The target is a DUF2795 domain-containing protein from Oceanidesulfovibrio.

Target sequence: MSHYKPEEMAALSRYLKDANFPATRKSIMELAVENGAPERSLEALAKIPDRDYIHLDDVVEQVGSLHK

Starting nanobody (VHH), numbered sequentially along the chain: QVQLQESGGGLVQAGGSLRLSCAASGSIFRILETDWDRQAPGKQRELVATILGTGDITYADSVKGRFTISRDNAKNTVYLQMNSLKPEDTAVYYCNALLRPVGEPWRFYWGQGTQVTVSS

Predicted structure:
């Protein structure tokens, strides 16, 4: 588990640019996989709560809160 | 080349127990996540339990305290121990995993499902 830097958060947005919201955790992860996200990003996405996400900022905020 | 194979389903009386297995075969470098989902006739597919590569585990509220997910890393097998089964648990149970085969990119893999039927 790691705290993400601004450039890492920006990269996450690129992997998810085509996401259709509302989206499940699983659909977000599937899109990131399809867009070639690196392992570090997939690990972060795997840890976000299982809920519906309403927009990209919702996902980015949730990932940014991962560090414990 | 990588395949997921579910097993352990069957017919059981209410109050009984079953243990499902999800075995991943092939040359696997790493597994980030394995999930158990289920789908009952006429219902939407629902998440039952998740185990992450880190060992973090999550359960659906409907199965907490009755089901236990576990993993044997040496066999690349994930188990779902189902206790105190109810007719409402009747469904086809599917495993799926986010994994990377040796020399291949990350990908989701799905099994074909195993039927669990709980009679009263």
């Amino acid at each position: 588990m790691s705290h993400y830097k601004p450039e890492e958060m920006a990269a996450l947005s690129r992997y998810l640019k085509d996401a259709n919201f509302p989206a499940t955790r699983k659909s977000i992860m599937e899109l990131a996989v399809e867009n070639g996200a690196p392992e570090r990003s997939l690990e972060a996405l795997a840890k976000i709560p299982d809920r519906d996400y309403i927009h990209l900022d919702d996902v980015v905020e949730q990932v940014g809160s991962l560090h414990k | 080349q990588v395949q997921l194979q579910e097993s352990g389903g069957g017919l059981v009386q209410a109050g009984g127990s079953l243990r499902l297995s999800c075995a991943a075969s092939g040359s696997i470098f790493r597994i980030l996540e394995t999930d158990w989902d289920r789908q009952a006739p006429g219902k939407q597919r629902e998440l039952v339990a998740t185990i992450l590569g880190t060992g973090d585990i999550t359960y659906a509220d409907s199965v907490k305290g009755r089901f236990t997910i576990s993993r044997d890393n040496a066999k690349n097998t994930v188990y779902l121990q189902m206790n105190s089964l109810k007719p409402e648990d009747t469904a086809v149970y599917y495993c799926n995993a986010l994994l990377r085969p040796v020399g291949e990119p990350w990908r989701f893999y799905w099994g074909q499902g195993t039927q669990v039927t709980v009679s009263s």

However plausible they seem, the structures and binding effects described here are computed predictions, and none has been measured.

Problem: Does the L98M variant gain or lose predicted affinity for the target?

Solution: It loses predicted affinity, so the starting design stays. Leu98, in the binder's CDR3, rests against the target's Val33. Methionine keeps that contact and also reaches the target's Met29. Elsewhere, the binder's Asp35 and Asp37 gain contacts with target Lys26, but its Arg30 and Phe108 lose packing against target Glu39 and Val33, respectively. The longer side chain may unsettle the surrounding fit.

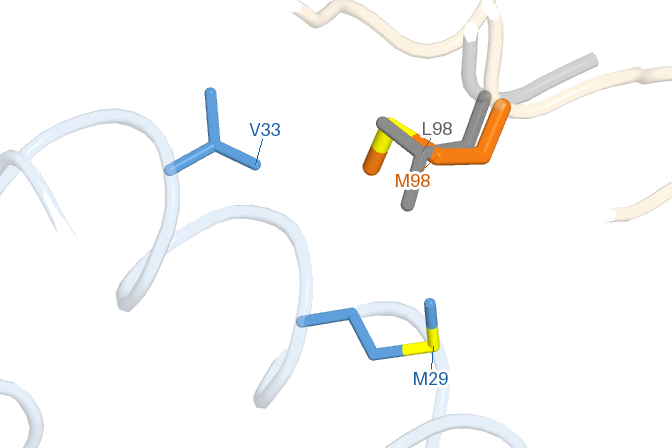
L98M beside target Met29 and Val33, with the old side chain in gray, the new one in orange and target residues in blue. These views use one predicted model apiece and draw its polar contacts as dashes; the text goes by what most predictions agree on, which may be fewer bonds.

Problem: State how E33D alters the modelled interaction between binder and target.

Solution: The modelled interaction is greatly diminished, and the mutation is dropped. The binder's Glu33, in CDR1, forms a salt bridge with target Arg25. The aspartate variant cannot be placed reliably on the target. Since the charge is unchanged and the side chain is one carbon shorter, reach probably matters here.

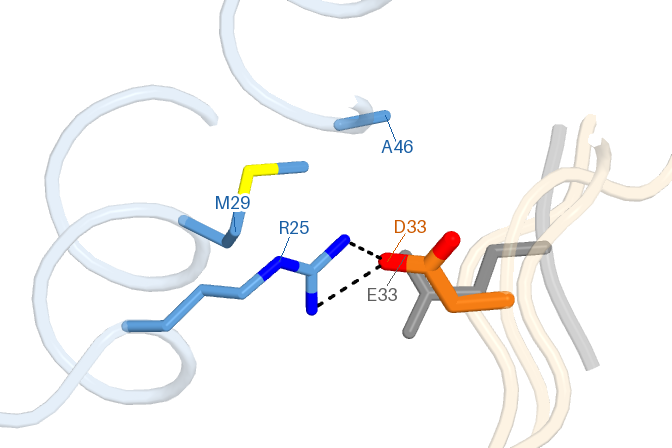
E33D with target Arg25, Met29 and Ala46.

Problem: I need a binder at least as good as the best design so far. Does the variant with L52Y and F108A clear that bar?

Solution: No, it is predicted to fall far short, and neither mutation is kept. The binder's Leu52, in CDR2, touches target Ala46, while its Phe108, in CDR3, lies across Lys26, Met29, Glu30 and Val33 on a target helix. No dependable binding arrangement emerges for the variant. Tyrosine may be too bulky, or alanine may leave the helix uncovered, but this step cannot separate the two.

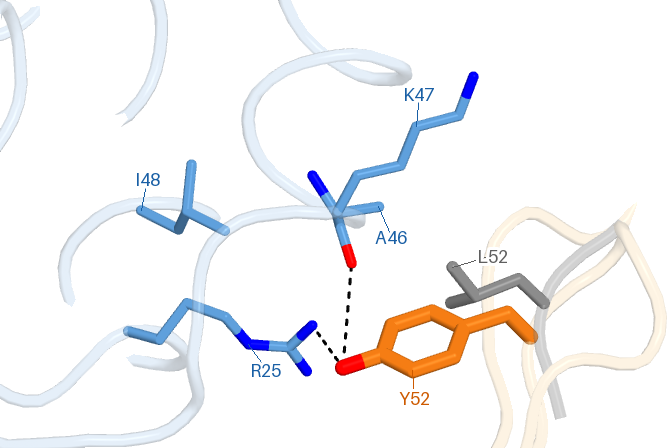
L52Y with target Arg25, Ala46, Lys47 and Ile48.

Problem: In your view, is R30H together with F108D a gain or a loss for binding?

Solution: Seemingly a large loss, going by the prediction, so both are discarded. The binder's Arg30, in CDR1, makes a salt bridge with target Glu39, which a shorter, mostly neutral histidine would struggle to maintain. Aspartate at binder position 108 replaces a broad ring with a negative charge that could repel target Glu30. Either could contribute, though the variant's placement is too uncertain to tell.

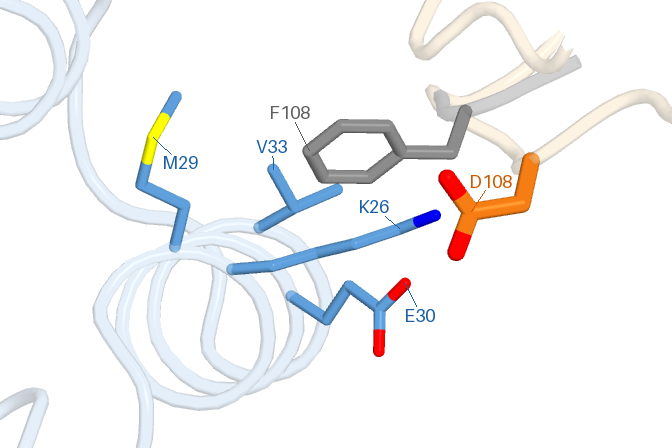
F108D with target Lys26, Met29, Glu30 and Val33.

Problem: Is L98G predicted to be an improvement on the best design so far?

Solution: No, it is a predicted setback, and Leu98 stays in the binder. Glycine has no side chain to lay against target Val33 and makes no lasting target contact. The binder's Leu32 picks up target Met29, and its Asp37 pairs with target Lys26, apparently without compensating. Lost packing or a more flexible CDR3 backbone could be responsible.

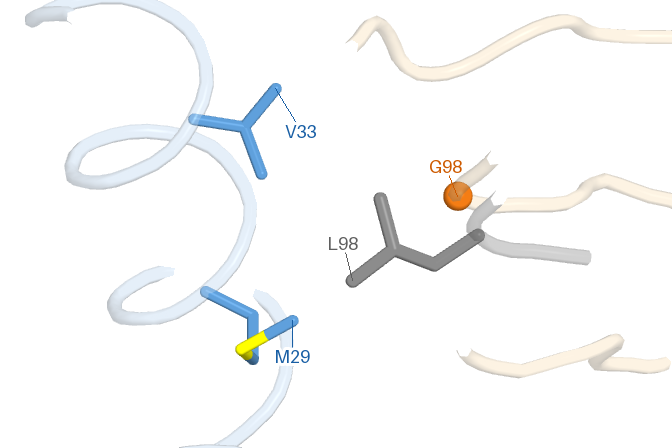
L98G with target Met29 and Val33.

Problem: Do L98M and W106L together make this a better or a worse binder?

Solution: A worse binder is predicted, and neither is carried forward. In the binder's CDR3, Leu98 meets target Val33, and Trp106 lies against target Glu39 and Leu42. The variant has no trustworthy position from which to read new contacts. Leucine offers less surface than tryptophan, but L98M is already unfavorable alone, so the share due to W106L is unclear.

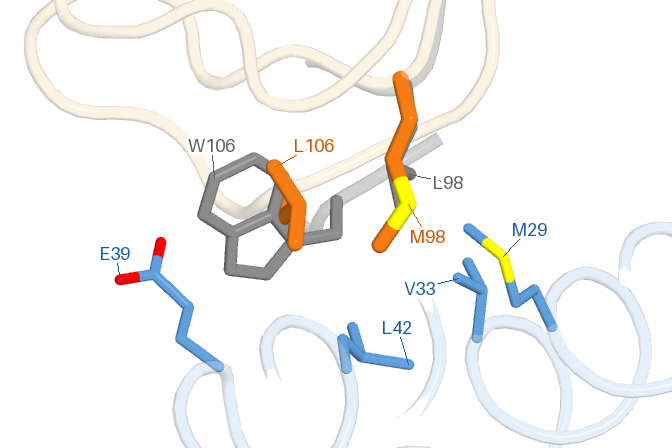
L98M and W106L with target Met29, Val33, Glu39 and Leu42.

Problem: Tell me whether the W106K variant gains or loses computed affinity.

Solution: It loses a great deal of computed affinity, so the binder keeps Trp106. With lysine there, the complex has no well-defined arrangement. A positive charge might seem a good partner for target Glu39, but the result suggests that the broad ring's packing against that residue and target Leu42 is worth more.

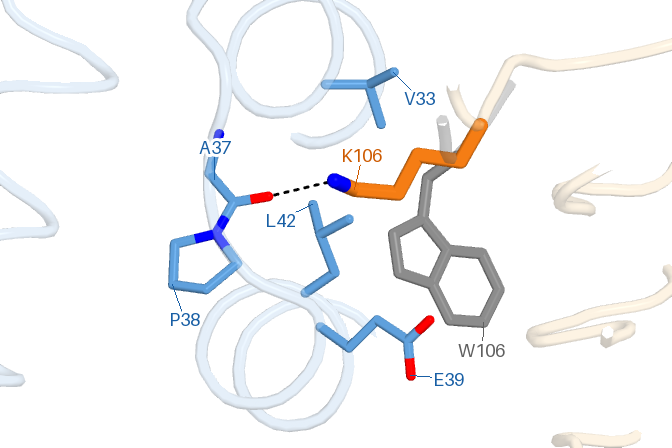
W106K with target Val33, Ala37, Pro38, Glu39 and Leu42.

Problem: State how R30K combined with P101A alters the interaction with the target.

Solution: The predicted interaction is enhanced, and this becomes the best design so far. Like the arginine before it, the binder's Lys30 lies against target Glu39 and pairs with its charge, but it also forms a salt bridge with target Glu43, a helical turn away. Binder position 101, in CDR3, has no persistent target contact as either proline or alanine. The added bridge is a plausible explanation, although removing proline could also help the loop, so neither mutation earns the credit alone.

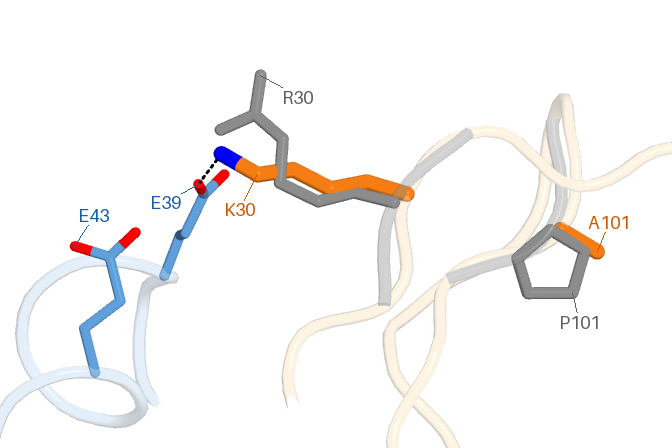
R30K and P101A with target Glu39 and Glu43.

Problem: A variant should at least equal the best design so far. Does T58S meet that standard?

Solution: Yes, it roughly matches it in predicted binding, but with no clear advantage it is not adopted. The binder's Thr58, in CDR2, only grazes Asp50 in a target loop, whereas serine forms a hydrogen bond to it. Such a bond may bring little because both partners can otherwise bond to water.

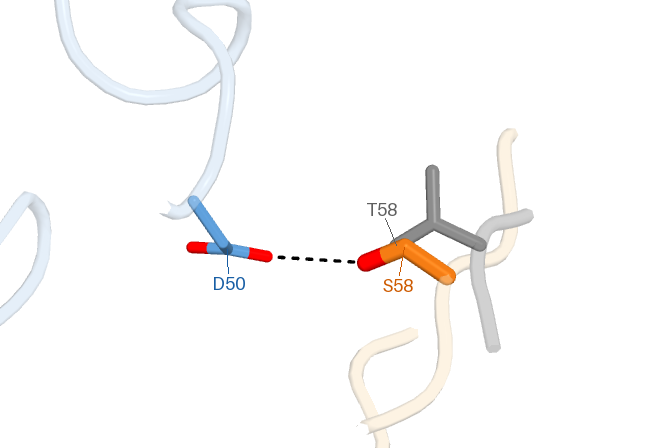
T58S with target Asp50.

Problem: Would you call L32I a gain or a loss for binding?

Solution: It is a predicted gain, and Ile32 joins Lys30 and Ala101 in the best design so far. This CDR1 position sits against target Leu42 and Glu43 both before and after, so the contacts do not explain the improvement. Isoleucine branches closer to the backbone and may simply fit more snugly.

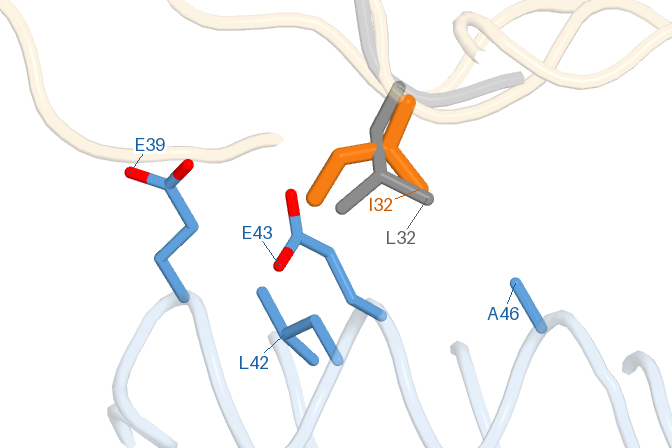
L32I with target Glu39, Leu42, Glu43 and Ala46.

Problem: Is E33R expected to improve on the best design so far?

Solution: No, it is expected to bind far less well and is rejected. The binder's Glu33 pairs with target Arg25 and, in the current design, also leans on target Met29. Arginine replaces that salt bridge with two positive charges close together, and the binder's Phe108 loses contact with target Lys26. Repulsion is the likely cause. Taken with E33D, this suggests that the position needs both negative charge and length.

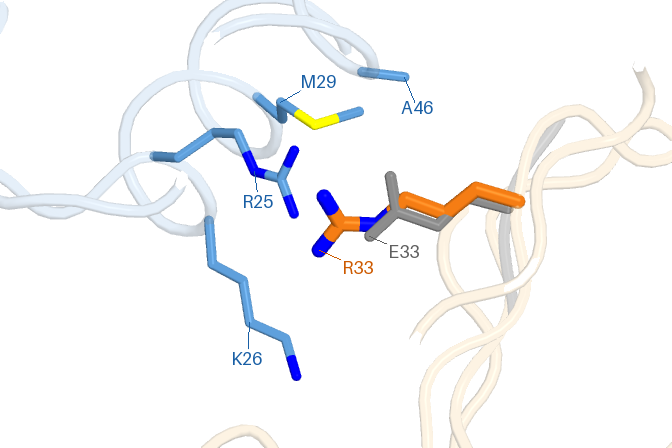
E33R with target Arg25, Lys26, Met29 and Ala46.

Problem: Assess whether L98A turns this design into a better or a worse binder.

Solution: Neither, as predicted binding stays comparable, and leucine is retained. The binder's Leu98 now touches target Val33 and Leu42. Alanine merely brushes target Met29 and Val33, and the binder's Glu33 loses its packing against Met29. Bulk therefore seems dispensable here. Glycine's poorer showing may reflect flexibility, although that step starts from a different design.

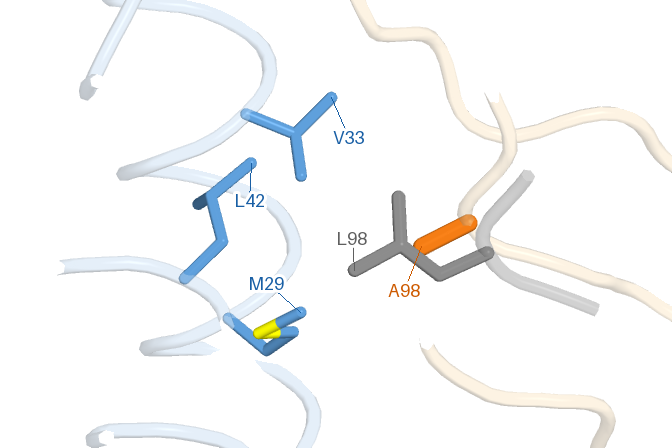
L98A with target Met29, Val33 and Leu42.

Problem: Does the variant carrying I32Q and L98M gain or lose predicted affinity?

Solution: Its predicted affinity drops sharply, and both mutations are set aside. The binder's Ile32 and Leu98 both touch target Leu42, and they also meet target Glu43 and Val33, respectively. The variant yields no reliable model of the complex. A polar glutamine may suit this partly hydrophobic patch poorly, but L98M carries its own penalty in the starting design, so the blame cannot be divided.

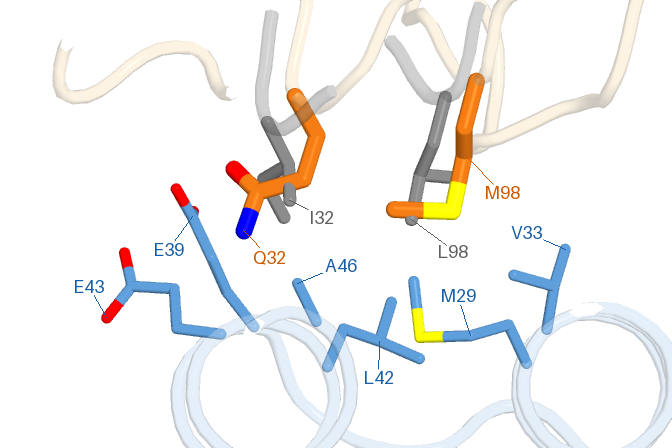
I32Q and L98M with target Met29, Val33, Glu39, Leu42, Glu43 and Ala46.

Problem: How does F108R alter the interaction between binder and target?

Solution: The modelled interaction is enhanced, and Arg108 enters the best design so far. Arginine gives up phenylalanine's contacts with target Met29 and Val33, still lies along target Lys26 and Glu30, and adds a salt bridge to Glu30. The binder's Asp35 also gains a bridge to target Arg25, and its framework Trp110 meets target Lys26, while its Leu98 leaves target Leu42. These gains apparently outweigh both the lost packing and the nearness of the new positive charge to target Lys26.

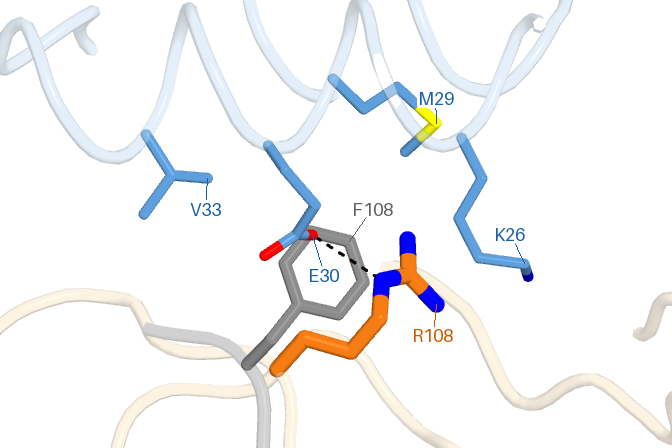
F108R with target Lys26, Met29, Glu30 and Val33.

Problem: With the best design so far as the bar, does I32L combined with W106R clear it?

Solution: No, its computed binding falls far below, and neither is kept. I32L undoes a favorable mutation beside target Leu42 and Glu43, while W106R removes the ring that covers target Glu39 and Leu42. Where the variant would sit is uncertain. The result agrees with W106K in suggesting that charge cannot replace the ring, though both mutations may contribute.

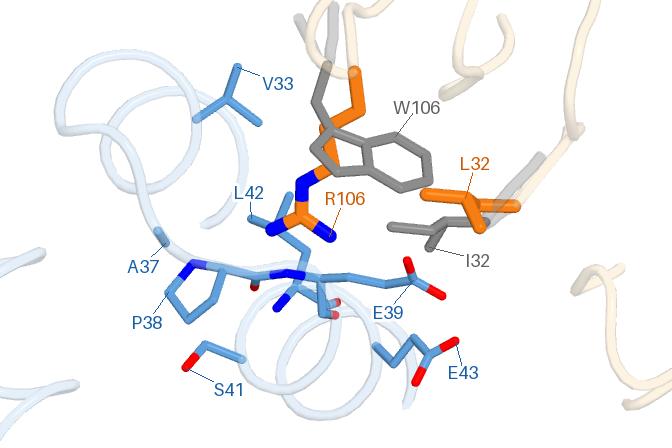
I32L and W106R, laid onto the earlier design's pose, with target residues including Glu39, Leu42 and Glu43.

Problem: In your view, is R108S a gain or a loss for binding?

Solution: It is a large predicted loss, so the binder keeps Arg108. Serine only skims target Glu30 and Val33, giving up the salt bridge and the packing along the helix. Other contacts vanish too: binder Glu33 with target Met29, binder Asp35 with target Arg25, and binder Trp110 with target Lys26. A large side chain here seems to support the surrounding interface.

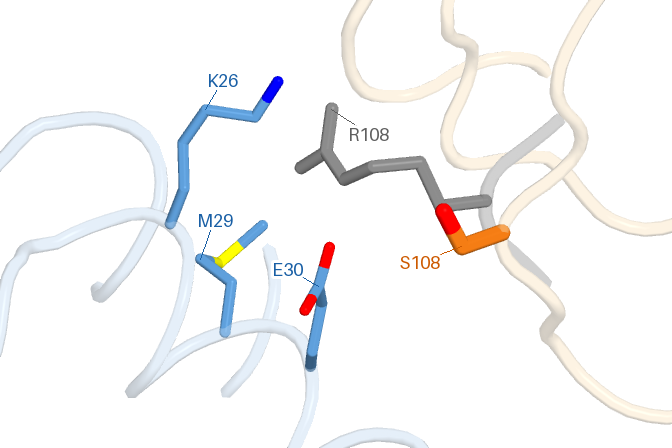
R108S with target Lys26, Met29 and Glu30.

The best design overall carries R30K, L32I, P101A and F108R. It is predicted to bind far better than the starting design, and its interface is modelled with confidence.

Final sequence: QVQLQESGGGLVQAGGSLRLSCAASGSIFKIIETDWDRQAPGKQRELVATILGTGDITYADSVKGRFTISRDNAKNTVYLQMNSLKPEDTAVYYCNALLRAVGEPWRRYWGQGTQVTVSS

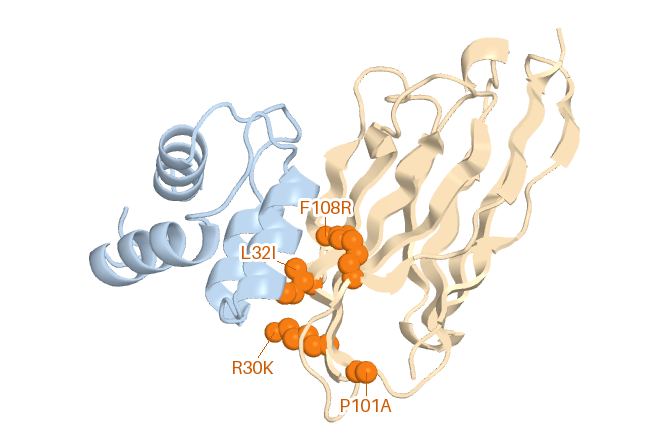
The whole final complex, with the target in pale blue, the binder in pale orange and the side chains that differ from the start as orange spheres.

The predictions favor a binder that matches the charges on the target's helices and covers the hydrophobic surface between them. Target Arg25 and Lys26 are met by acidic binder residues: Glu33 pairs with the first, framework Asp37 with the second and Asp35 with both. The binder's Asn96 adds a hydrogen bond to that lysine, and its Trp110 rests against it. The target's acidic residues suit long, positive side chains, with binder Lys30 reaching Glu39 and Glu43, and binder Arg108 reaching Glu30.

Around target Leu42, the predictions favor isoleucine at binder position 32 and tryptophan at 106. Position 98, facing target Val33, accepts leucine or alanine. Near target Asp50, which the binder's framework Leu47 already touches, an added hydrogen bond brings no clear benefit.

In the binder, the predictions argue against shortening Glu33 or reversing its charge, trading the Trp106 ring for a positive side chain, placing a small residue at 108, and using methionine or glycine at 98.